# Designing a minibinder against a bacterial thioredoxin family protein

Target sequence: MQQDQATPIVNNQNQAEPSKQAGEYLAFSEQAFNSSTNQRILFFHAPWCPQCRDLDKDISANTVPAGVTIFKTDFDSSQDLKKKYGVTQQTTVVLVDSNGNLVKKFVAYDSPTLKSVVTNLL

Starting binder sequence: NSEEEELEKLFKKVLKKVSKKQGYSEEDVKLVEKAYRDNPEYRKILENLLKEIKEVLENEDEDNEEELEGVLISFKDLVEYMLKEIKEQQ

Here is the predicted structure of the unmutated complex.
């Protein structure tokens, strides 16, 4: 996604203070997760789950809030992350702090919308 | 190989439990068991879930009902996805 193209361009030296970063929806990778300065949410998604596909579509069709990155995280293969954050059910979303520690967990299975994720985690 | 036998025994036990709760027919249970044996992709996903179920069961020292319910919902939903896919091929 070209979210960077919609945000202030760094070449504009007239801004003295950092502005909020654009909201992002990215595939999970250790590099993107560890380098992010946004609030970080992991979305545990399984392709065989209709509720996961509904949430995926809803996030993609809407705008992730500024200052937030949602990481689409593969439920089937992310055993270490699921163990770390106590995730057992697909369509679970997890908010972490700047150190990557669990802040809050929400099972979005019954309400698979971006609005629900924002309301319950932020 | 011994882990594979252990996981297959757990699979049958969990499938039996989920089947009774959800009301699956004997024919549907046989379809799922056949897919577990014959489809490597379903088998891999199911085995990962079974390992998670095993870990939750081994931590039975405290009240873990919520964790167990979560992994069983995942197992049930995967089984129902498999049944839908199998029946659409018929």
């Amino acid at each position: 996604m070209q979210q960077d193209q919609a945000t202030p361009i760094v070449n504009n030296q007239n801004q003295a203070e950092p502005s909020k970063q654009a909201g992002e929806y990215l595939a999970f990778s250790e590099q993107a997760f560890n380098s992010s300065t946004n609030q970080r949410i992991l979305f545990f998604h399984a392709p065989w789950c209709p509720q996961c596909r509904d949430l995926d579509k809803d996030i993609s069709a809407n705008t992730v809030p500024a200052g937030v990155t949602i990481f689409k995280t593969d439920f089937d293969s992310s055993q270490d992350l699921k163990k770390k954050y106590g995730v057992t059910q697909q369509t679970t979303v997890v908010l972490v702090d700047s150190n990557g520690n669990l802040v809050k967990k929400f099972v979005a299975y019954d309400s698979p919308t971006l609005k629900s994720v924002v309301t319950n985690l932020l | 190989n011994s882990e594979e036998e252990e996981l297959e025994k757990l699979f049958k036990k969990v499938l039996k439990k989920v089947s009774k709760k959800q009301g699956y027919s004997e024919e549907d249970v046989k379809l799922v068991e056949k897919a577990y044996r014959d489809n490597p992709e379903y088998r891999k996903i199911l085995e990962n879930l079974l390992k998670e179920i095993k870990e939750v069961l081994e931590n039975e020292d405290e009240d873990n009902e919520e964790e167990l319910e979560g992994v069983l919902i995942s197992f049930k939903d995967l089984v129902e996805y498999m049944l839908k896919e199998i029946k659409e091929q018929q």

All structures and effects on binding described here come from computational prediction, not laboratory measurement.

Candidate 1 combines p.Glu52Tyr, p.Glu67Asn and p.Tyr81Met. In the starting binder, Glu52 on helix 3 forms a salt bridge with target Lys82, while Glu67 and Tyr81 on helix 4 rest against target Thr88 and Trp48, respectively. The modelled interface after these substitutions is plausibly far less stable. None of the new side chains keeps a steady contact, and the binder also loses its hold on target Asp76 and Phe75. Giving up a charge pair and aromatic packing together may be too costly, though no single substitution can be blamed. The starting design remains the incumbent, the best so far.

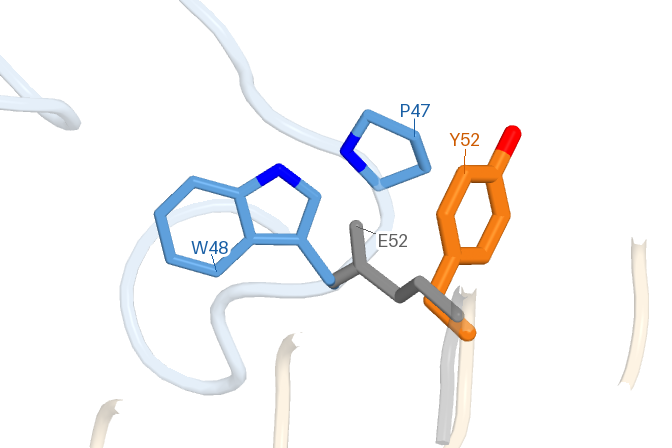
Position 52 in p.Glu52Tyr, with the old binder laid onto the new pose and target Pro47 and Trp48 drawn; old side chains are gray, new ones orange and target residues blue. Only one of the repeated predictions is pictured each time, with dashes for its possible hydrogen bonds; only those that persist from model to model count as bonds in the text.

Candidate 2 carries p.Asn48Lys, p.Glu67Met and p.Tyr81Lys. Binder Asn48, on helix 3, hydrogen-bonds to the backbone of target Asp76, while Glu67 and Tyr81 lie against target Thr88 and Trp48. It seems from the prediction that this variant binds far less strongly than the incumbent. It has no reliable placement on the target, so its contacts cannot be read. Flexible lysines may be poor replacements for a short hydrogen-bonding amide and an aromatic ring.

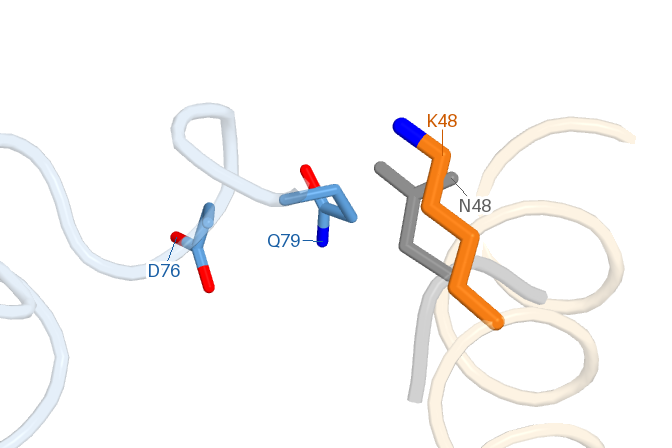
The p.Asn48Lys substitution, with target Asp76 and Gln79.

Candidate 3 is p.Ser74Ala, on helix 4. The serine sits against target Phe75 and hydrogen-bonds to target Gln90 and the backbone of Thr88. Against the incumbent, this variant wins on predicted affinity. Ala74 gives up the hydrogen bonds but keeps the Phe75 contact, and binder Asp77 now reaches target Trp48. Burying a hydroxyl means stripping away its water, a cost those bonds may not have repaid, and alanine also favors a helix more than serine does. This becomes the incumbent.

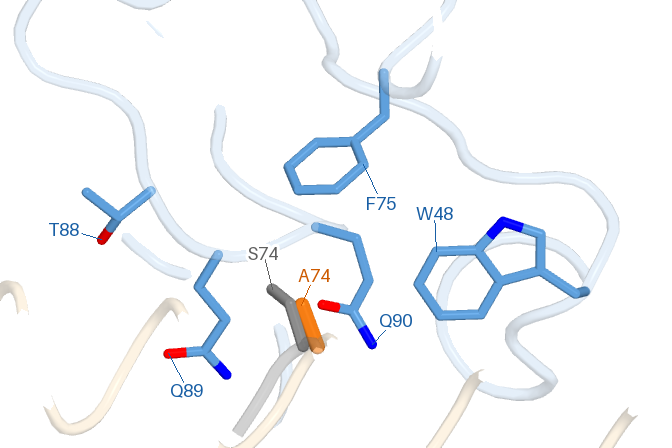
The p.Ser74Ala substitution, with target Trp48, Phe75, Thr88, Gln89 and Gln90.

Candidate 4 brings together p.Glu52Asp, p.Asp77Trp and p.Leu78Met. Binder Glu52 pairs with target Lys82. On helix 4, Asp77 hydrogen-bonds to target Gln90 and Tyr109, and both it and Leu78 touch target Trp48. Predicted affinity is greatly diminished versus the incumbent. Asp52 keeps the salt bridge and Met78 stays on Trp48. Trp77 lies against target Trp48, Pro50 and Tyr109, keeping the hydrogen bond to Tyr109 but losing that to Gln90. Binder Ile45 and Leu49 gain contacts, but Glu67, Ile73 and Ala74 lose theirs with target Thr88, Gln89 and Phe75. The bulky indole may lever helix 4 out of place, although its effect is not isolated.

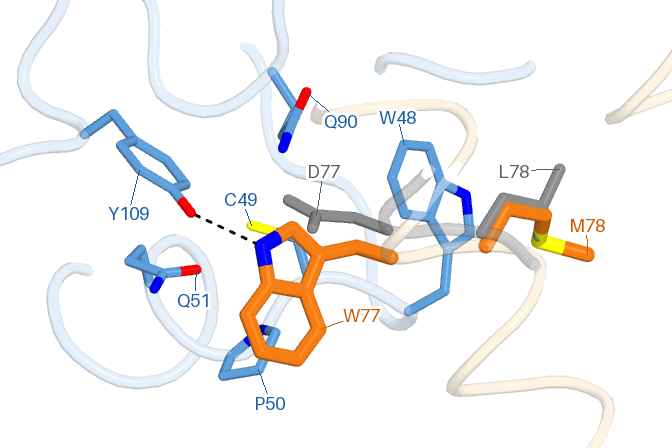
The p.Asp77Trp and p.Leu78Met substitutions, with target Trp48, Cys49, Pro50, Gln51, Gln90 and Tyr109.

Candidate 5 is p.Glu67Leu, replacing the glutamate that leans on target Thr88. With this substitution, the binder is predicted to grip the target better. Leu67 covers target Gly86 as well as Thr88, backbone hydrogen bonds link binder positions 67 and 71 to Thr88, and binder Leu49 meets target Phe75. A branched, nonpolar side chain probably settles against this uncharged stretch of loop more readily than a carboxylate. Asparagine and methionine appeared here only alongside other changes, so they offer no clean comparison. The new incumbent carries Leu67 and Ala74.

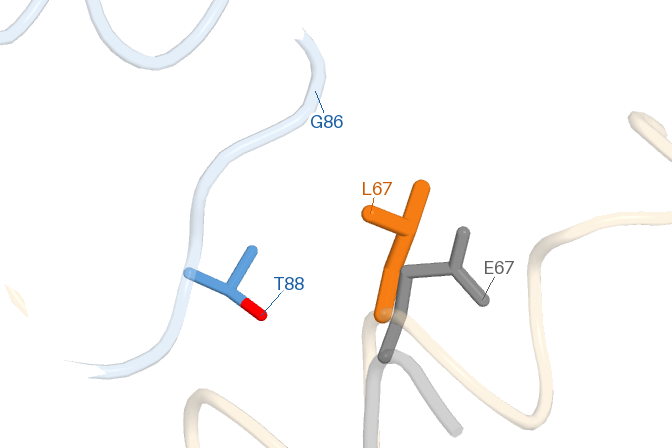
The p.Glu67Leu substitution, with target Gly86 and Thr88.

Candidate 6 is p.Lys21Arg, at a helix 1 lysine with no stable target contact. The modelled interface is plausibly as stable as before. Arginine keeps the positive charge and also stays clear of the target, which probably explains the tie. The incumbent stays, as it does after any tie.

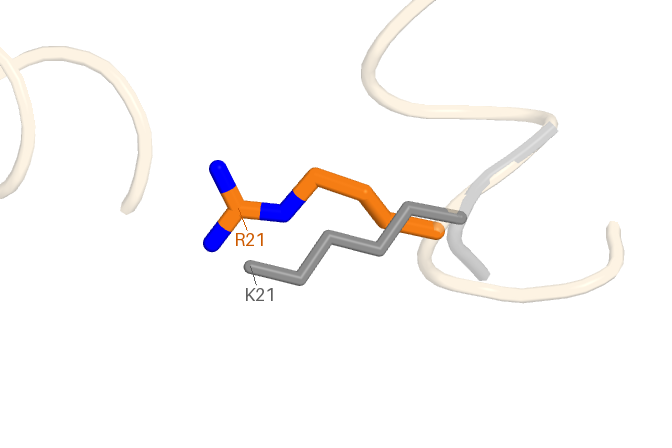
The p.Lys21Arg substitution, with no target residue near enough to draw.

Candidate 7 combines p.Glu52Ala, p.Ala74Val and p.Asp77Pro. In the incumbent, Glu52 pairs with target Lys82, Ala74 touches target Phe75, and Asp77 hydrogen-bonds to target Gln90 and Tyr109. This variant is expected to bind far less strongly than the incumbent. The prediction settles on no dependable arrangement, and each substitution is suspect. Alanine removes the salt bridge, valine may crowd position 74, and proline both removes the polar side chain and lacks the backbone NH that a helix needs.

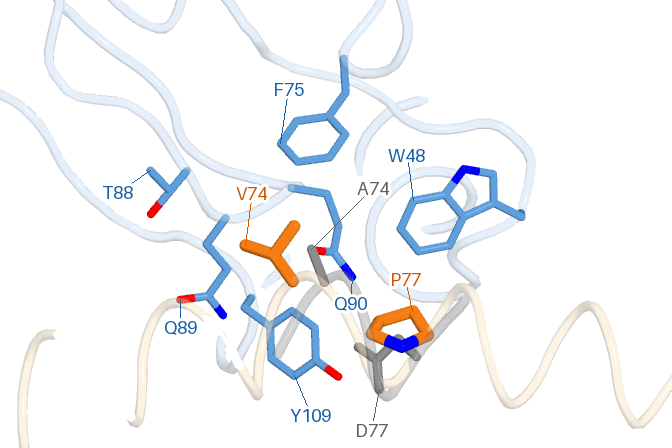
The p.Asp77Pro and p.Ala74Val substitutions laid onto the earlier design's pose, with target Trp48, Phe75, Thr88, Gln89, Gln90 and Tyr109.

Candidate 8 introduces p.Glu52Ile, p.Leu78Phe and p.Leu83Ile. Binder Glu52 makes the salt bridge to target Lys82, Leu78 touches target Trp48, and Leu83, on helix 4, has no lasting target contact. The variant beats the incumbent on computed affinity. Ile52 nestles against target Lys82 and Thr88, Phe78 lies against Trp48, and Ile83 stays out of the interface. Binder Asn48 gains packing and a backbone hydrogen bond with target Gln79, and binder Glu55 forms a salt bridge with target Lys83. Isoleucine may suit the hydrocarbon stem of Lys82, and phenylalanine the flat indole of Trp48, but the credit cannot be divided. All three substitutions pass into the new incumbent.

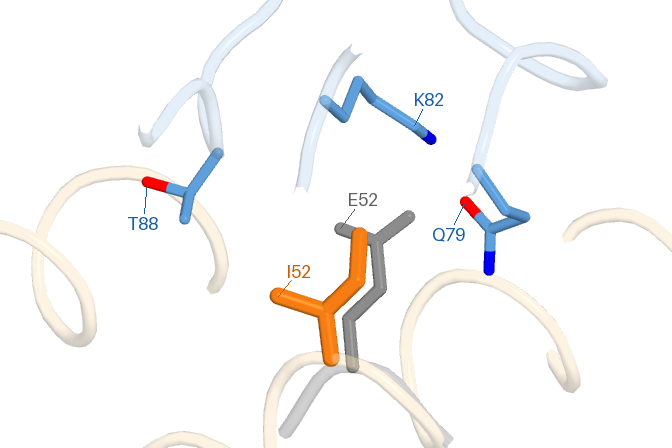
The p.Glu52Ile substitution, with target Gln79, Lys82 and Thr88.

Candidate 9 is p.Lys44Met, on helix 3, where the lysine makes no consistent contact with the target. Predicted affinity is retained at about the incumbent's level. Methionine finds no partner either, suggesting that this charge matters little to the interface.

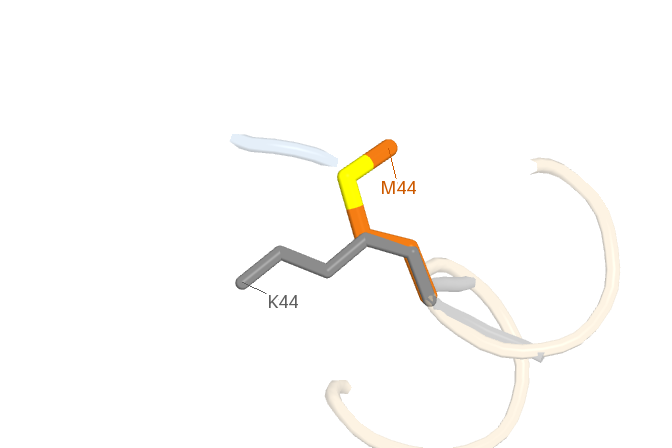
The p.Lys44Met substitution, with no target residue within drawing range.

Candidate 10 is p.Tyr81Pro, replacing the ring that rests on target Trp48. With proline here, the binder is predicted to grip the target far worse. No trustworthy bound structure emerges. Proline removes the aromatic surface and probably distorts helix 4. The earlier candidates with methionine or lysine here also fared badly, which fits a need for the ring, though both carried other changes.

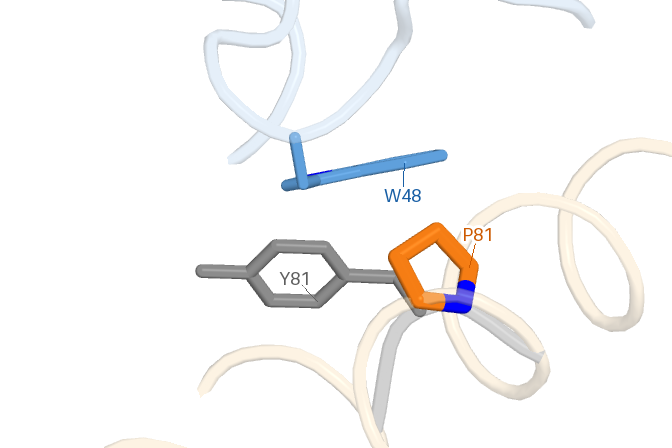
The p.Tyr81Pro substitution laid onto the earlier design's pose, with target Trp48.

Candidate 11 is p.Ile45His, on helix 3, where the isoleucine sits against target Asp76. The interface after this substitution is plausibly less stable in the model. His45 still touches Asp76, but binder Asn48 loses its links to target Asp76 and Gln79. The ring's different shape may shift this part of the helix, so that the cost falls on a neighbor one turn away.

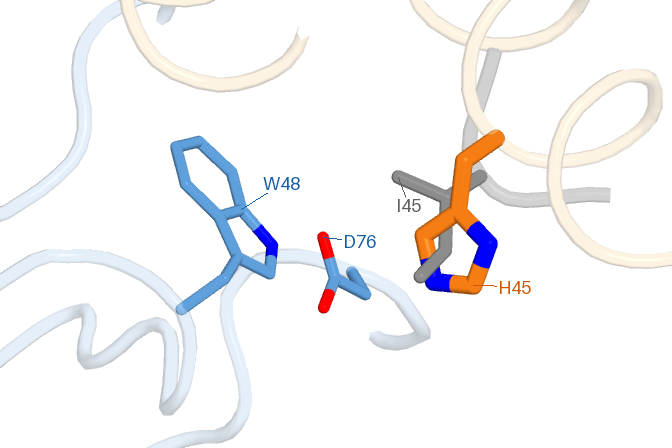
The p.Ile45His substitution, with target Trp48 and Asp76.

Candidate 12 is p.Lys51Arg, at a helix 3 lysine that only grazes target Gln79. The prediction suggests that this variant binds about as strongly as the incumbent. Arginine likewise just brushes Gln79, so its extra hydrogen-bonding capacity apparently goes unused.

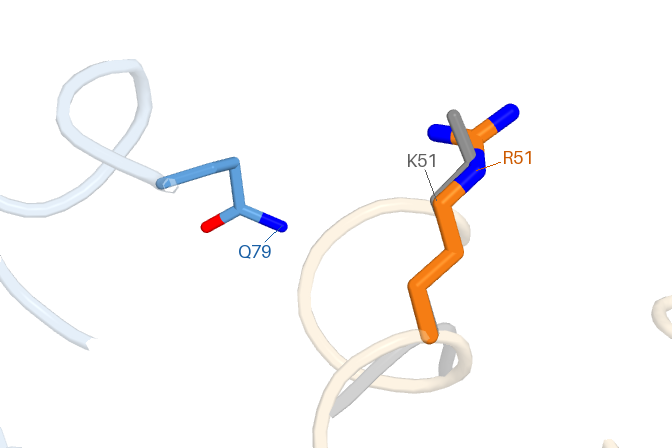
The p.Lys51Arg substitution, with target Gln79.

Candidate 13 is p.Val14Thr, at a helix 1 valine that does not engage the target. Against the incumbent, it ties on predicted affinity. Threonine is similar in shape and also stays off the target, so the interface is probably undisturbed.

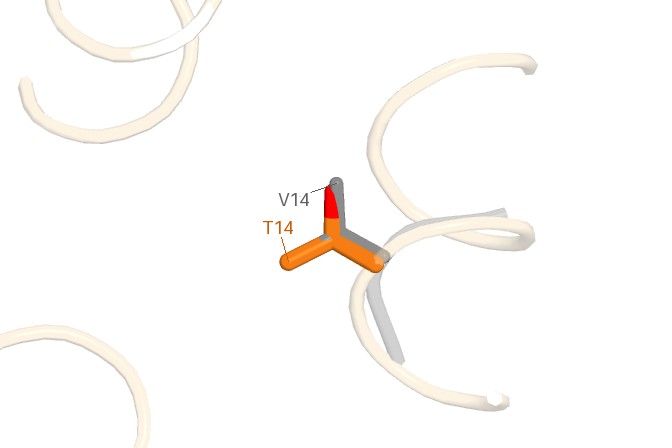
The p.Val14Thr substitution, with no target residue close enough to show.

Candidate 14 repeats p.Lys44Met and p.Lys51Arg and adds p.Val71Ala. Binder Lys44 has no steady partner, Lys51 skims target Gln79, and Val71 on helix 4 has a backbone hydrogen bond with target Thr88. Computed affinity is essentially unchanged from the incumbent. Met44 and Arg51 behave as they did alone, and Ala71 keeps the hydrogen bond. A bond made through the backbone presumably does not need valine's extra methyl groups.

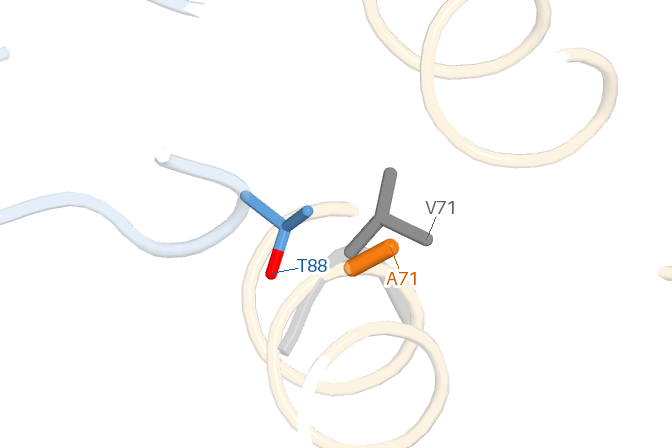
The p.Val71Ala substitution, with target Thr88.

Candidate 15 is p.Ala74Gly, removing the methyl group that meets target Phe75. With glycine, the binder is expected to grip the target much worse. Gly74 loses Phe75 and makes only glancing contact with target Trp48 and Gln90. It probably leaves a cavity and loosens the helix. Together with the serine result, this suggests that the site prefers a small, nonpolar, helix-forming side chain.

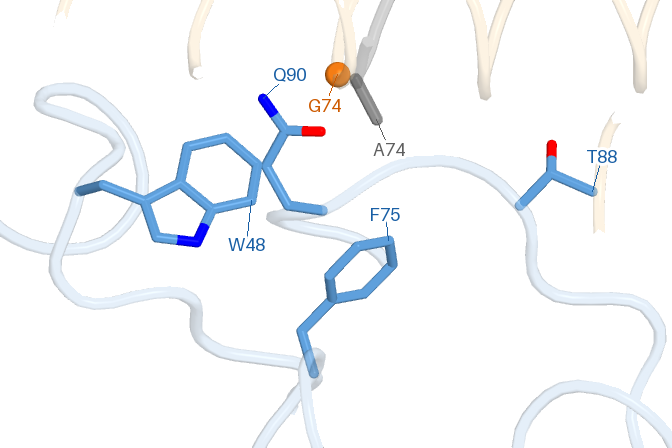
The p.Ala74Gly substitution, with target Trp48, Phe75, Thr88 and Gln90.

Candidate 16 is p.Phe11Leu, at a helix 1 phenylalanine with no persistent target contact. The predicted interface is plausibly about as stable as before. Leucine makes no such contact either, and probably keeps enough hydrophobic character to leave the fold intact.

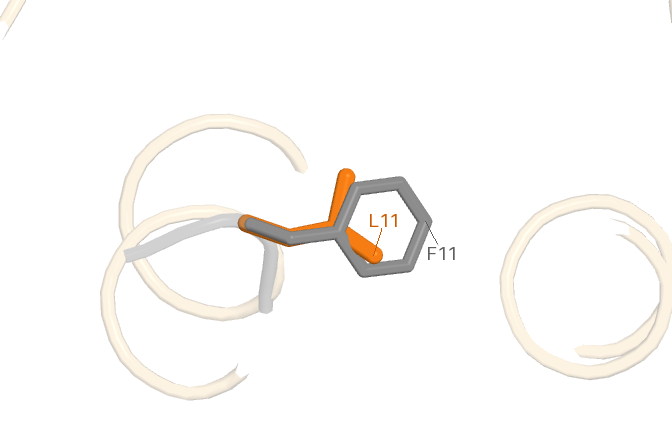
The p.Phe11Leu substitution, with no target residue nearby to draw.

The best design overall is candidate 8, which differs from the start by p.Glu52Ile, p.Glu67Leu, p.Ser74Ala, p.Leu78Phe and p.Leu83Ile. It is predicted to bind far better than the starting design, and its interface is modelled with confidence.

Final binder sequence: NSEEEELEKLFKKVLKKVSKKQGYSEEDVKLVEKAYRDNPEYRKILENLLKIIKEVLENEDEDNEELLEGVLIAFKDFVEYMIKEIKEQQ

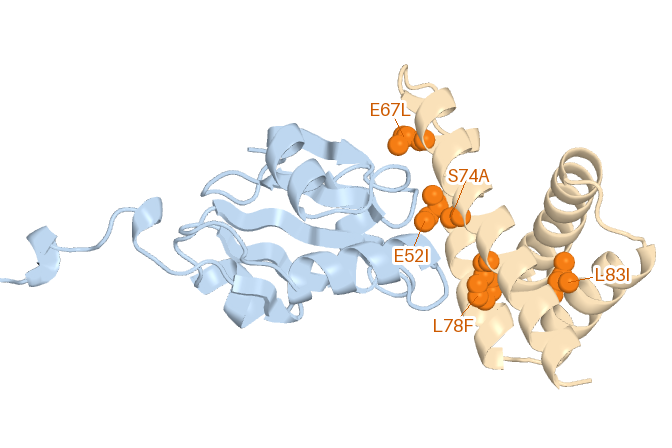
The whole final complex, with the target pale blue, the binder pale orange and side chains that differ from the start as orange spheres.

For this target, the predictions favor an interface carried by binder helices 3 and 4. On helix 4, the clearest preferences are alanine at 74 against target Phe75 and leucine at 67 against target Gly86 and Thr88, each supported by a single substitution. The best design also sets aromatic rings at 78 and 81 against target Trp48, Asp77 within hydrogen-bonding reach of target Gln90 and Tyr109, and Ile73 against target Gln89 and Tyr109. Position 71 bonds to target Thr88 through the backbone and tolerates alanine.

On helix 3, the favored arrangement has Ile45 and Asn48 at target Asp76, with Asn48 also engaging Gln79. Nonpolar Leu49 meets target Phe75, Ile52 meets target Lys82 and Thr88, and acidic Glu55 pairs with target Lys83. The support for Ile52 and Phe78 comes only from a combined change.

The predictions argue against glycine at 74, proline at 81 and histidine at 45. Less certainly, they disfavor valine at 74, tryptophan or proline at 77, lysine at 48 and other nonaromatic residues at 81. The substitutions tried at binder positions 11, 14, 21, 44 and 51 make little difference to predicted binding.